The target is a bacterial HicB family protein: MDNFIEYKGYIGSVEFSEEDALYYGKVQGIRSLISYEGSTAKELVADFHGAVDDYLSSCEEKGILR

The starting binder is an antibody Fv: VH: QITLKESGPTLVKPTQTLTLTCSFSGFSSLNARMHIGWIRQPPGKALEWLALITDDDSEYHTTSLKTRLTISKDTSKNQVVLTMTNMDPVDTATYYCARLRALGRGGKYALDIWGQGTTVTVSS VL: ELVLTQPPSVSAAPGQKVTISCSGSSSKVAGLAISWYQQLPGTAPKLLIYDNNKRPSGIPDRFSGSKSGTSATLGITGLQTGDEADYYCGTLDRDLNVWVFGGGTELTVL

Here is the predicted structure of the unmutated complex.
């Protein structure tokens, strides 16, 4: 049922697209639209980590704590 | 590859409702990773963003037009539909649909595929 | 709401280099990815640069992008008459999930 990954307190969904032959997902529980994808599970997790890190950097620049 | 095409009326009278359809074809589907936005361009003027529908059916509208815009999708037809109420001559423009996609590292978006555009004239 | 400001027009002779600036109204632009779009006369816009400085397949390397702080720059070297077009910068405002375009820059090749 629920394929999820976690990084620095953020939860991300995990889906597989048969049509595109890749994994993809979206960070849950935040207003910003943050999606990620990867051809392998390893690439998916790396892209998710990068997306969360970029989001956190954006929050720090605006003085917003995660 | 993936292509997008806008369709709808070319002439609309003031106060009428405009309905435009963005149809796509290729290797992707609206069920996965297809975020579709709408943009317009009045003659001789700049591009203006209108609205976005994400692959999970979330809708986001430019603030100034929020009460006039509805965006939806029909996954069985690979279509996204924009509805704009109470049309006025100032809404005369070429209307585009485009795909919003995270390119490179996630969370950093660009409009990577555009339709050819459809010109809508609003006149009595 | 976030505003991206571009010069209305630039011009240069064939073979020369031009740059087109894109200045953000908010410090949040420093953390956002800027993309650039070419709109040839009578055609739809086309993605030219994404993620500040990356080229999609098929875009020649005489097109380049950079970003410093809240300001981004599109560079075009070896200018050709076929480059005469309108150029737009754009980014996603993550707070509103609304896309923002710059006002556009008309490039004239003299």
């Amino acid at each position: 049922m629920d394929n999820f990954i976690e990084y620095k307190g953020y939860i991300g969904s995990v889906e597989f697209s048969e049509e595109d032959a890749l994994y993809y997902g979206k960070v849950q529980g935040i207003r910003s639209l943050i999606s990620y994808e990867g051809s392998t599970a390893k690439e998916l997790v790396a892209d998710f980590h990068g997306a969360v890190d970029d989001y956190l950097s954006s929050c720090e620049e605006k003085g917003i704590l995660r | 590859q993936i292509t997008l095409k806008e369709s709808g009326p070319t002439l609309v009278k003031p106060t009428q409702t405009l309905t435009l359809t963005c149809s796509f074809s290729g290797f992707s589907s609206l069920n996965a990773r297809m975020h579709i936005g709408w943009i317009r361009q009045p003659p001789g003027k700049a591009l203006e963003w209108l609205a976005l529908i994400t692959d999970d059916d979330s809708e986001y509208h430019t603030t100034s037009l929020k009460t006039r815009l509805t965006i939806s999708k029909d996954t069985s037809k690979n279509q996204v539909v924009l509805t704009m109420t109470n049309m006025d001559p100032v809404d005369t423009a070429t209307y585009y649909c485009a795909r919003l996609r995270a390119l490179g590292r996630g969370g950093k978006y660009a409009l990577d595929i555009w339709g050819q555009g459809t010109t809508v004239t609003v006149s009595s | 709401e976030l505003v991206l400001t571009q010069p209305p027009s630039v011009s240069a002779a064939p073979g020369q280099k031009v740059t087109i600036s894109c200045s953000g109204s908010s410090s949040k632009v420093a953390g956002l990815a800027i993309s650039w779009y070419q709109q040839l006369p009578g055609t739809a816009p086309k993605l030219l640069i994404y993620d500040n400085n990356k080229r999609p397949s098929g875009i020649p390397d005489r097109f380049s992008g950079s970003k410093s702080g809240t300001s981004a720059t599109l560079g075009i070297t070896g200018l050709q008459t076929g480059d005469e077009a309108d150029y737009y910068c754009g980014t996603l405002d993550r707070d509103l999930n609304v896309w923002v375009f710059g006002g556009g820059t008309e490039l004239t090749v003299l």

The site spans target strand residues Y24, K26, S35 and E37, loops carrying E19, D20 and R31 to I34, and a helical face including D47, D54 and K62. Binder residues are labelled heavy or light and numbered sequentially along each chain. All structures and binding effects here come from computed models of the complex, not from measurement.

Q: The first step changes A to L at heavy position 32, in CDR-H1. How does it compare with the starting design?

A: It ranks about the same, so the parent, meaning the best design so far, is unchanged. Alanine grazes target S17, D20 and Y24, while leucine rests against Y24. The added nonpolar contact brings no evident benefit.

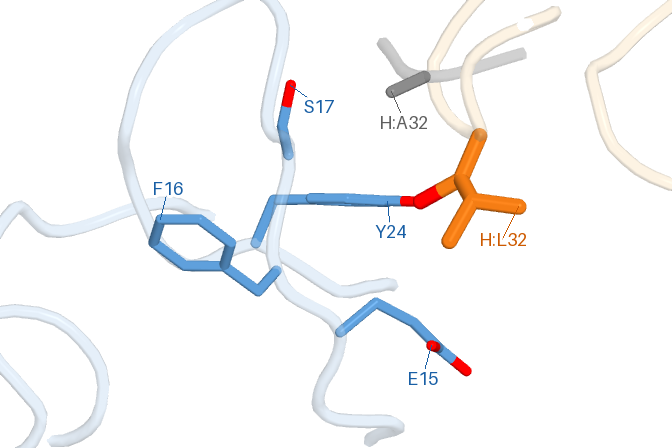
Heavy A to L at position 32 near target S17 and Y24, with the old side chain gray, the new one orange and target residues blue. These views use one predicted model apiece and draw its polar contacts as dashes; the description keeps to bonds found in a majority of the models.

Q: What does M to N at heavy position 34, also in CDR-H1, do?

A: It is predicted to improve binding and is carried forward. Neither side chain keeps contact with the target. Elsewhere, heavy N31 settles against target Y24, heavy A32 meets target K26, and heavy R101 gains a salt bridge to target D20. The benefit may be indirect, through how the loops sit.

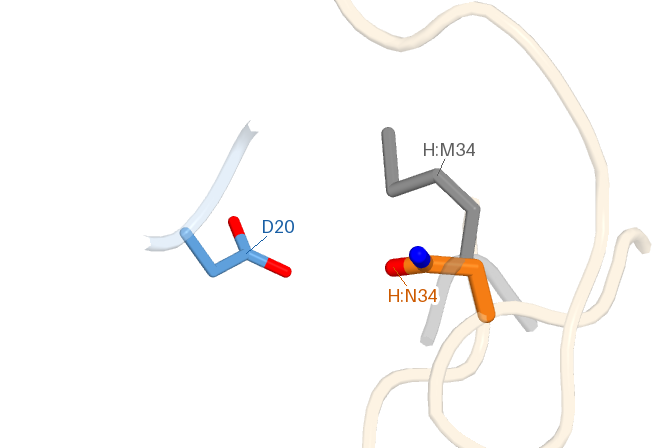
Heavy M to N at position 34, shown with target D20.

Q: How does R to W at light position 94, in CDR-L3, fare?

A: Predicted binding hardly changes, and the parent stays. Both residues hydrogen-bond through their backbone to target S32 and touch I34. Tryptophan also spreads over target S32, D54, Y55 and S58, but covering more surface does not help here.

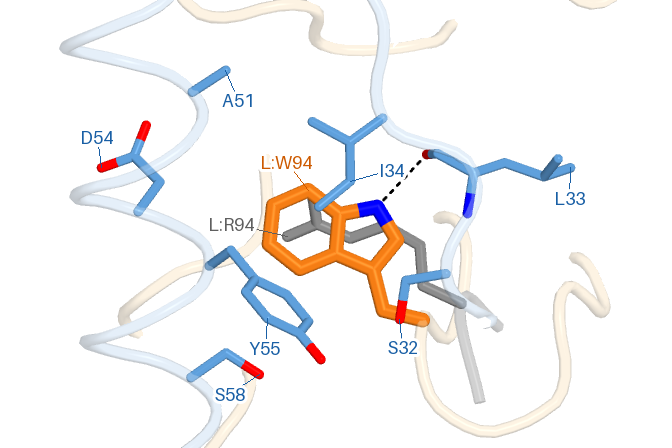
Light R to W at position 94, among target S32, I34, D54, Y55 and S58.

Q: And R to L at light position 94?

A: This design ranks better and becomes the parent. Leucine keeps the backbone bond to target S32 and the contact with I34. Heavy N31 gains a hydrogen bond to target Y24, while heavy Y109 and light N97 bond to the backbone of target L33. A compact, uncharged side chain may let neighboring residues settle more favorably.

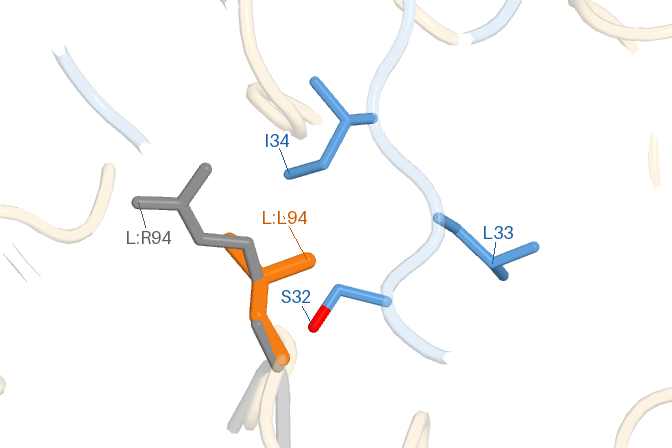
Light R to L at position 94, beside target S32, L33 and I34.

Q: What follows from D to E at heavy position 55, in CDR-H2, together with G to R at heavy position 106, in CDR-H3?

A: The design is predicted to bind more tightly, and both edits are kept. Heavy E55 preserves the salt bridge to target K26. In the parent, heavy G106 pairs backbone to backbone with target S35. Arginine instead engages the target helix, with a backbone hydrogen bond to D47, contact with G50 and a salt bridge to D54, while heavy G107 takes over the pairing with target S35. A positive side chain plausibly suits this acidic helix, though the step cannot separate the two edits.

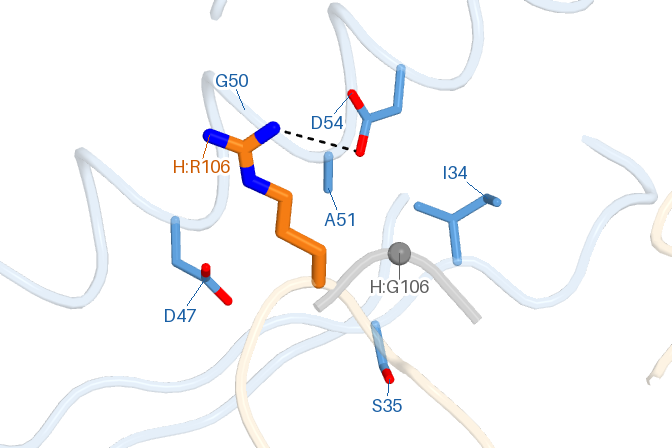
Heavy G to R at position 106, with target S35, D47, G50 and D54.

Q: Suppose R to Y at heavy position 106 is combined with N to T at light position 97, in CDR-L3. What happens?

A: The pair ranks worse and is dropped. Tyrosine lies against target D54 but gives up the salt bridge and the contacts with target D47 and G50. Threonine still touches target L33 but lacks asparagine's hydrogen bonds to the target backbone at R31 and L33. Either loss of polar contacts could be responsible.

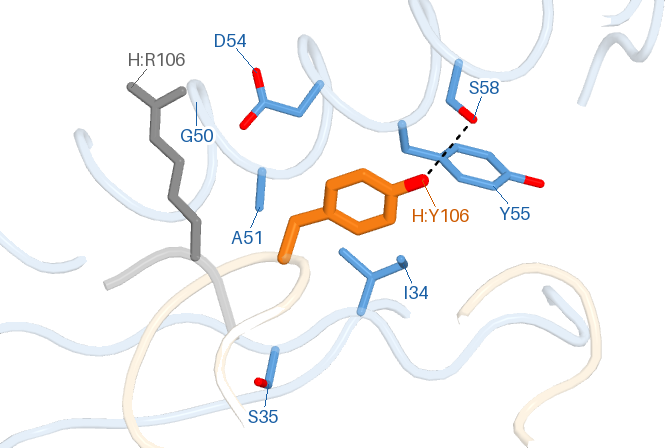
Heavy R to Y at position 106, near target G50, A51 and D54.

Q: What is the effect of V to I at light position 29, in CDR-L1?

A: The ranking is essentially unchanged, and valine stays. Neither residue has a lasting contact with the target, so the extra carbon has no obvious partner there.

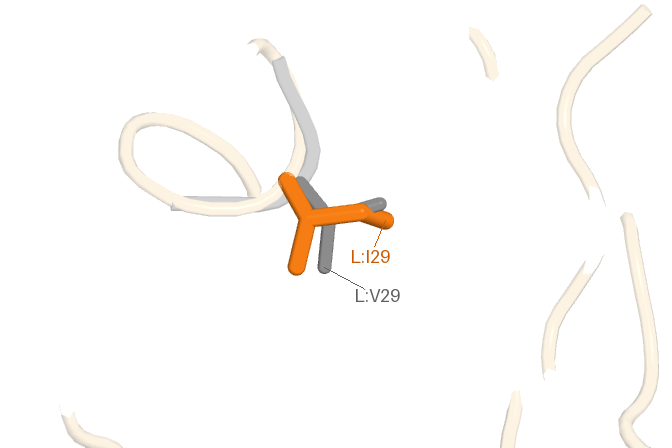
Light V to I at position 29, with no target residue close enough to be drawn.

Q: How about R to K at heavy position 101, in CDR-H3, with A to R at light position 30, in CDR-L1?

A: Together they are predicted to improve binding, and both pass into the parent. Lysine keeps the salt bridge to target D20. Light R30 just brushes target E61, where alanine had no stable contact. Heavy N31 hydrogen-bonds to target Y24 and heavy R33 leans on target D20, while light L94 leaves target I34. Extra positive charge near an acidic surface may help, but the contacts single out neither edit.

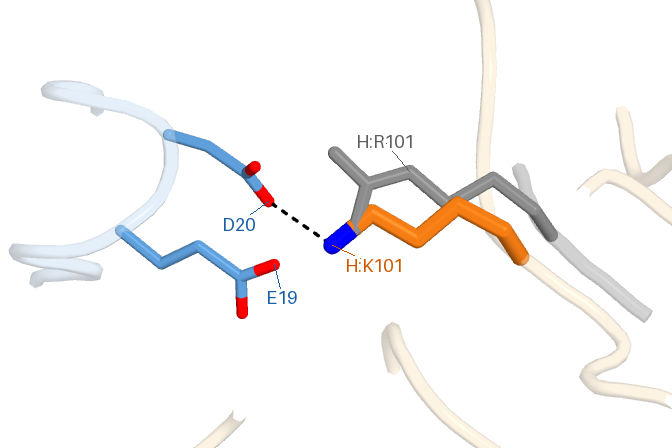
Heavy R to K at position 101, beside target E19 and D20.

Q: Where does N to H at light position 97 rank?

A: It ranks worse, so asparagine is retained. Histidine touches target L33 but loses the contact with S32 and the hydrogen bonds to the target backbone at R31 and L33. Heavy T54 and Y60 also lose their hold on this target loop. Asparagine's small amide probably has a reach and geometry that neither histidine nor threonine reproduces.

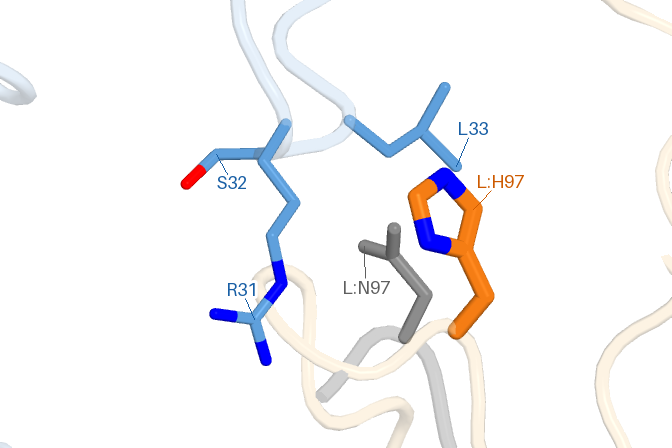
Light N to H at position 97, against target R31, S32 and L33.

Q: What comes of G to T at heavy position 107, in CDR-H3?

A: Tighter binding is predicted, and threonine is carried forward. It preserves glycine's backbone pairing with target S35, adds a hydrogen bond to that residue's backbone and nestles against target I34. Threonine offers a hydroxyl and a methyl group in little space, which seems to suit a strand edge beside a nonpolar side chain.

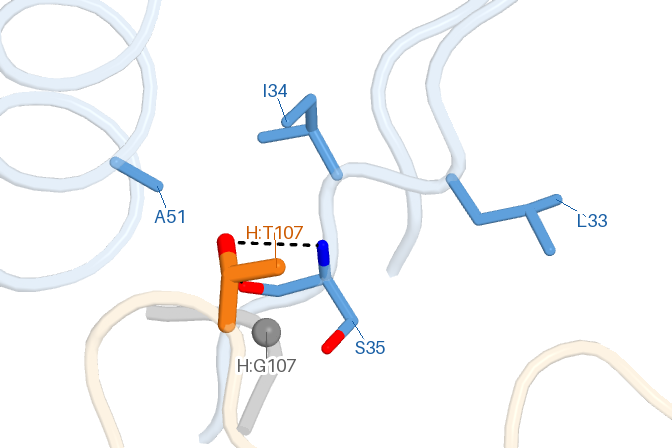
Heavy G to T at position 107, with target L33, I34, S35 and A51.

Q: How does the design respond to F to L at heavy position 27, in CDR-H1?

A: It ranks about level with the parent, which stands. Both side chains only skim target E19, and the loss of contact between heavy A32 and target Y24 carries no clear cost.

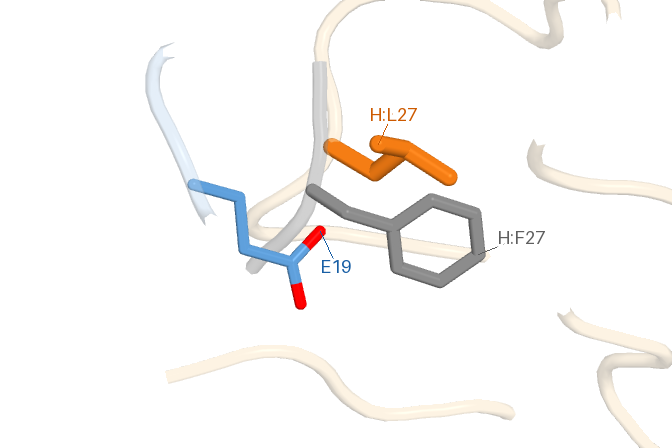
Heavy F to L at position 27, near target E19.

Q: What happens with R to M at heavy position 33, in CDR-H1, plus T to L at heavy position 107?

A: The design is predicted to bind far more weakly, and neither edit is kept. Methionine stays against target Y24 but loses arginine's contact with target L22 and its salt bridges to D20 and E37. Leucine still meets target I34, but the hydrogen bonds to target S35 disappear, including the backbone pairing. Detaching CDR-H3 from that strand could be costly, although this step alone cannot apportion the damage.

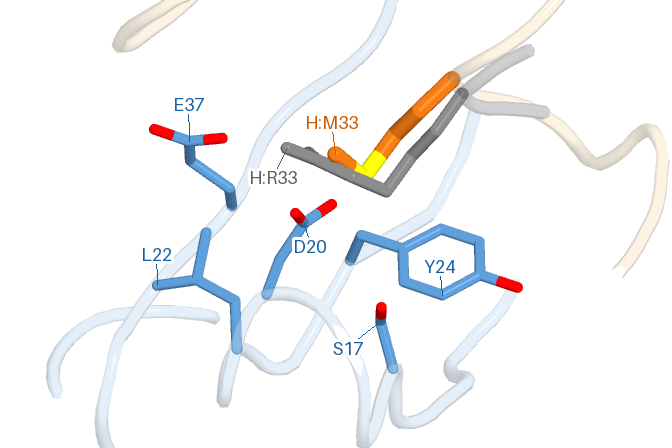
Heavy R to M at position 33, among target D20, L22, Y24 and E37.

Q: And R to H at heavy position 33 with L to N at heavy position 52, in CDR-H2?

A: This pair is predicted to impair binding and is set aside. Histidine hydrogen-bonds to target S17 and touches Y24, without arginine's salt bridges. Asparagine gives up leucine's faint contact with target L33, and heavy D112 ends up near the like-charged target E19. The cause could lie with either edit or with their combination.

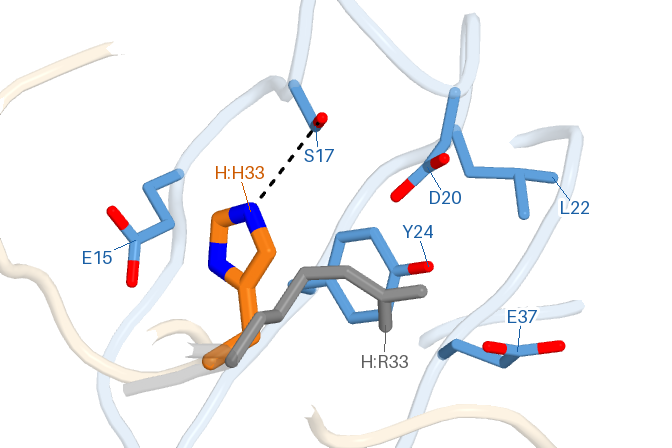
Heavy R to H at position 33, with target S17, D20, Y24 and E37.

Q: What does R to G at heavy position 106 do on its own?

A: It ranks far worse, so arginine stays. This position's contacts with target D47, G50 and D54 vanish. Glycine reclaims the backbone pairing with target S35, and heavy T107 loses its hold on target I34 and S35. A new salt bridge from heavy R105 to target D47 does not compensate. Heavy R106 appears both to grip the helix and to keep its neighbor aligned with the strand.

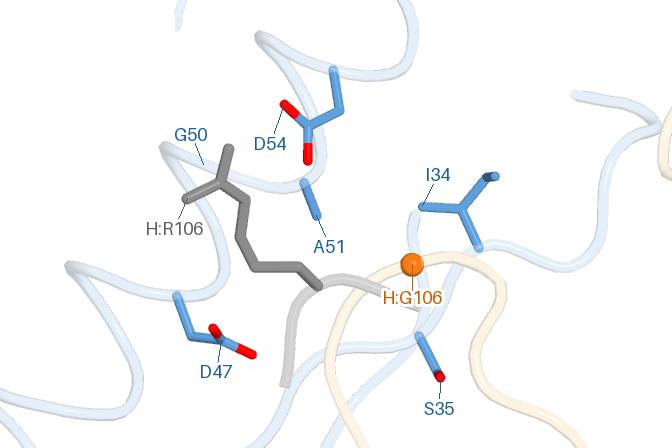
Heavy R to G at position 106, with target I34, S35, D47, G50 and D54.

Q: How does R to N at heavy position 33 compare with the parent?

A: Predicted binding is about the same, and the edit is not adopted. Asparagine keeps the contact with target Y24 while losing target L22 and the salt bridges to D20 and E37. The contacts do not explain this tolerance. It suggests that losing those bridges is not enough to account for the two paired steps involving this position, where the partner edit or the particular replacement may matter more.

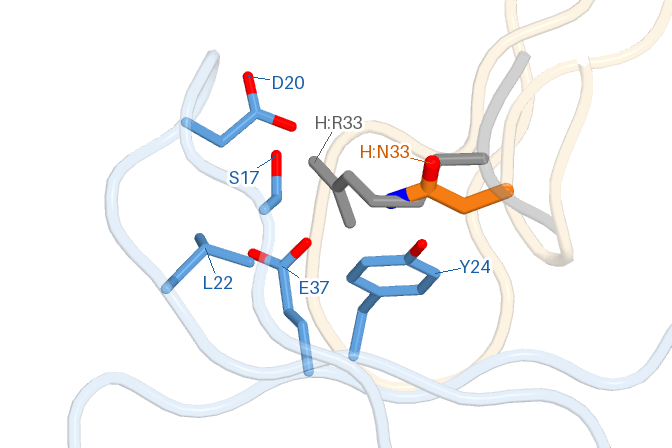
Heavy R to N at position 33, among target D20, L22, Y24 and E37.

Q: What about F to H at heavy position 27?

A: The ranking barely moves, and phenylalanine remains. Its glancing contact with target E19 is lost, and heavy A32 again leaves target Y24. As with leucine, the result fits a position at the margin of the interface.

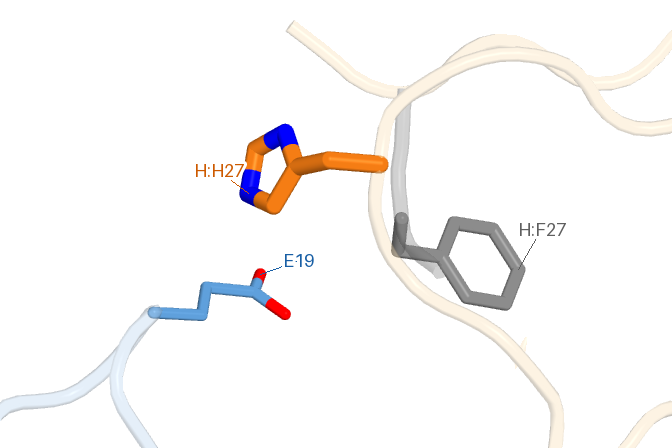
Heavy F to H at position 27, near target E19.

The best design overall is: VH: QITLKESGPTLVKPTQTLTLTCSFSGFSSLNARNHIGWIRQPPGKALEWLALITEDDSEYHTTSLKTRLTISKDTSKNQVVLTMTNMDPVDTATYYCARLKALGRRTKYALDIWGQGTTVTVSS VL: ELVLTQPPSVSAAPGQKVTISCSGSSSKVRGLAISWYQQLPGTAPKLLIYDNNKRPSGIPDRFSGSKSGTSATLGITGLQTGDEADYYCGTLDLDLNVWVFGGGTELTVL

It ranks far better than the start, and its interface is predicted with confidence. The heavy chain carries M to N at position 34, D to E at 55, R to K at 101, G to R at 106 and G to T at 107. The light chain carries A to R at position 30 and R to L at 94.

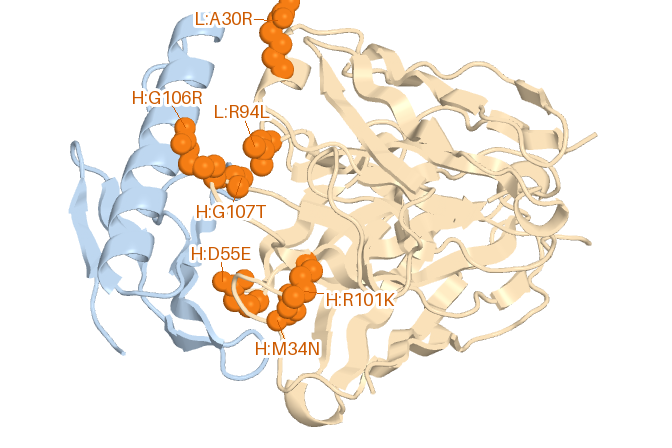
The whole final complex, with the target pale blue, the binder pale orange and side chains that differ from the start as orange spheres.

The predictions favor a binder that hydrogen-bonds to the target backbone from R31 to S35 while presenting positive charge to the acidic helix. That means arginine at heavy 106 to reach target D54, a small hydroxyl-bearing threonine at heavy 107 beside target I34 and S35, and asparagine's amide at light 97 for the target loop. They also favor leucine over arginine or tryptophan at light 94, and asparagine at heavy 34, apparently for indirect reasons.

Around this core, the modelled interface matches charges, with acidic heavy E55 and D56 facing target K26 and basic heavy R99 and K101 facing the target's E19 and D20 patch. Heavy 27, heavy 32 and light 29 are indifferent to the replacements tried, and heavy 33 tolerates asparagine. The predictions argue against glycine at heavy 106, histidine at light 97 and, more tentatively, other edits that keep surface contact at the core but give up its hydrogen bonds to the target backbone.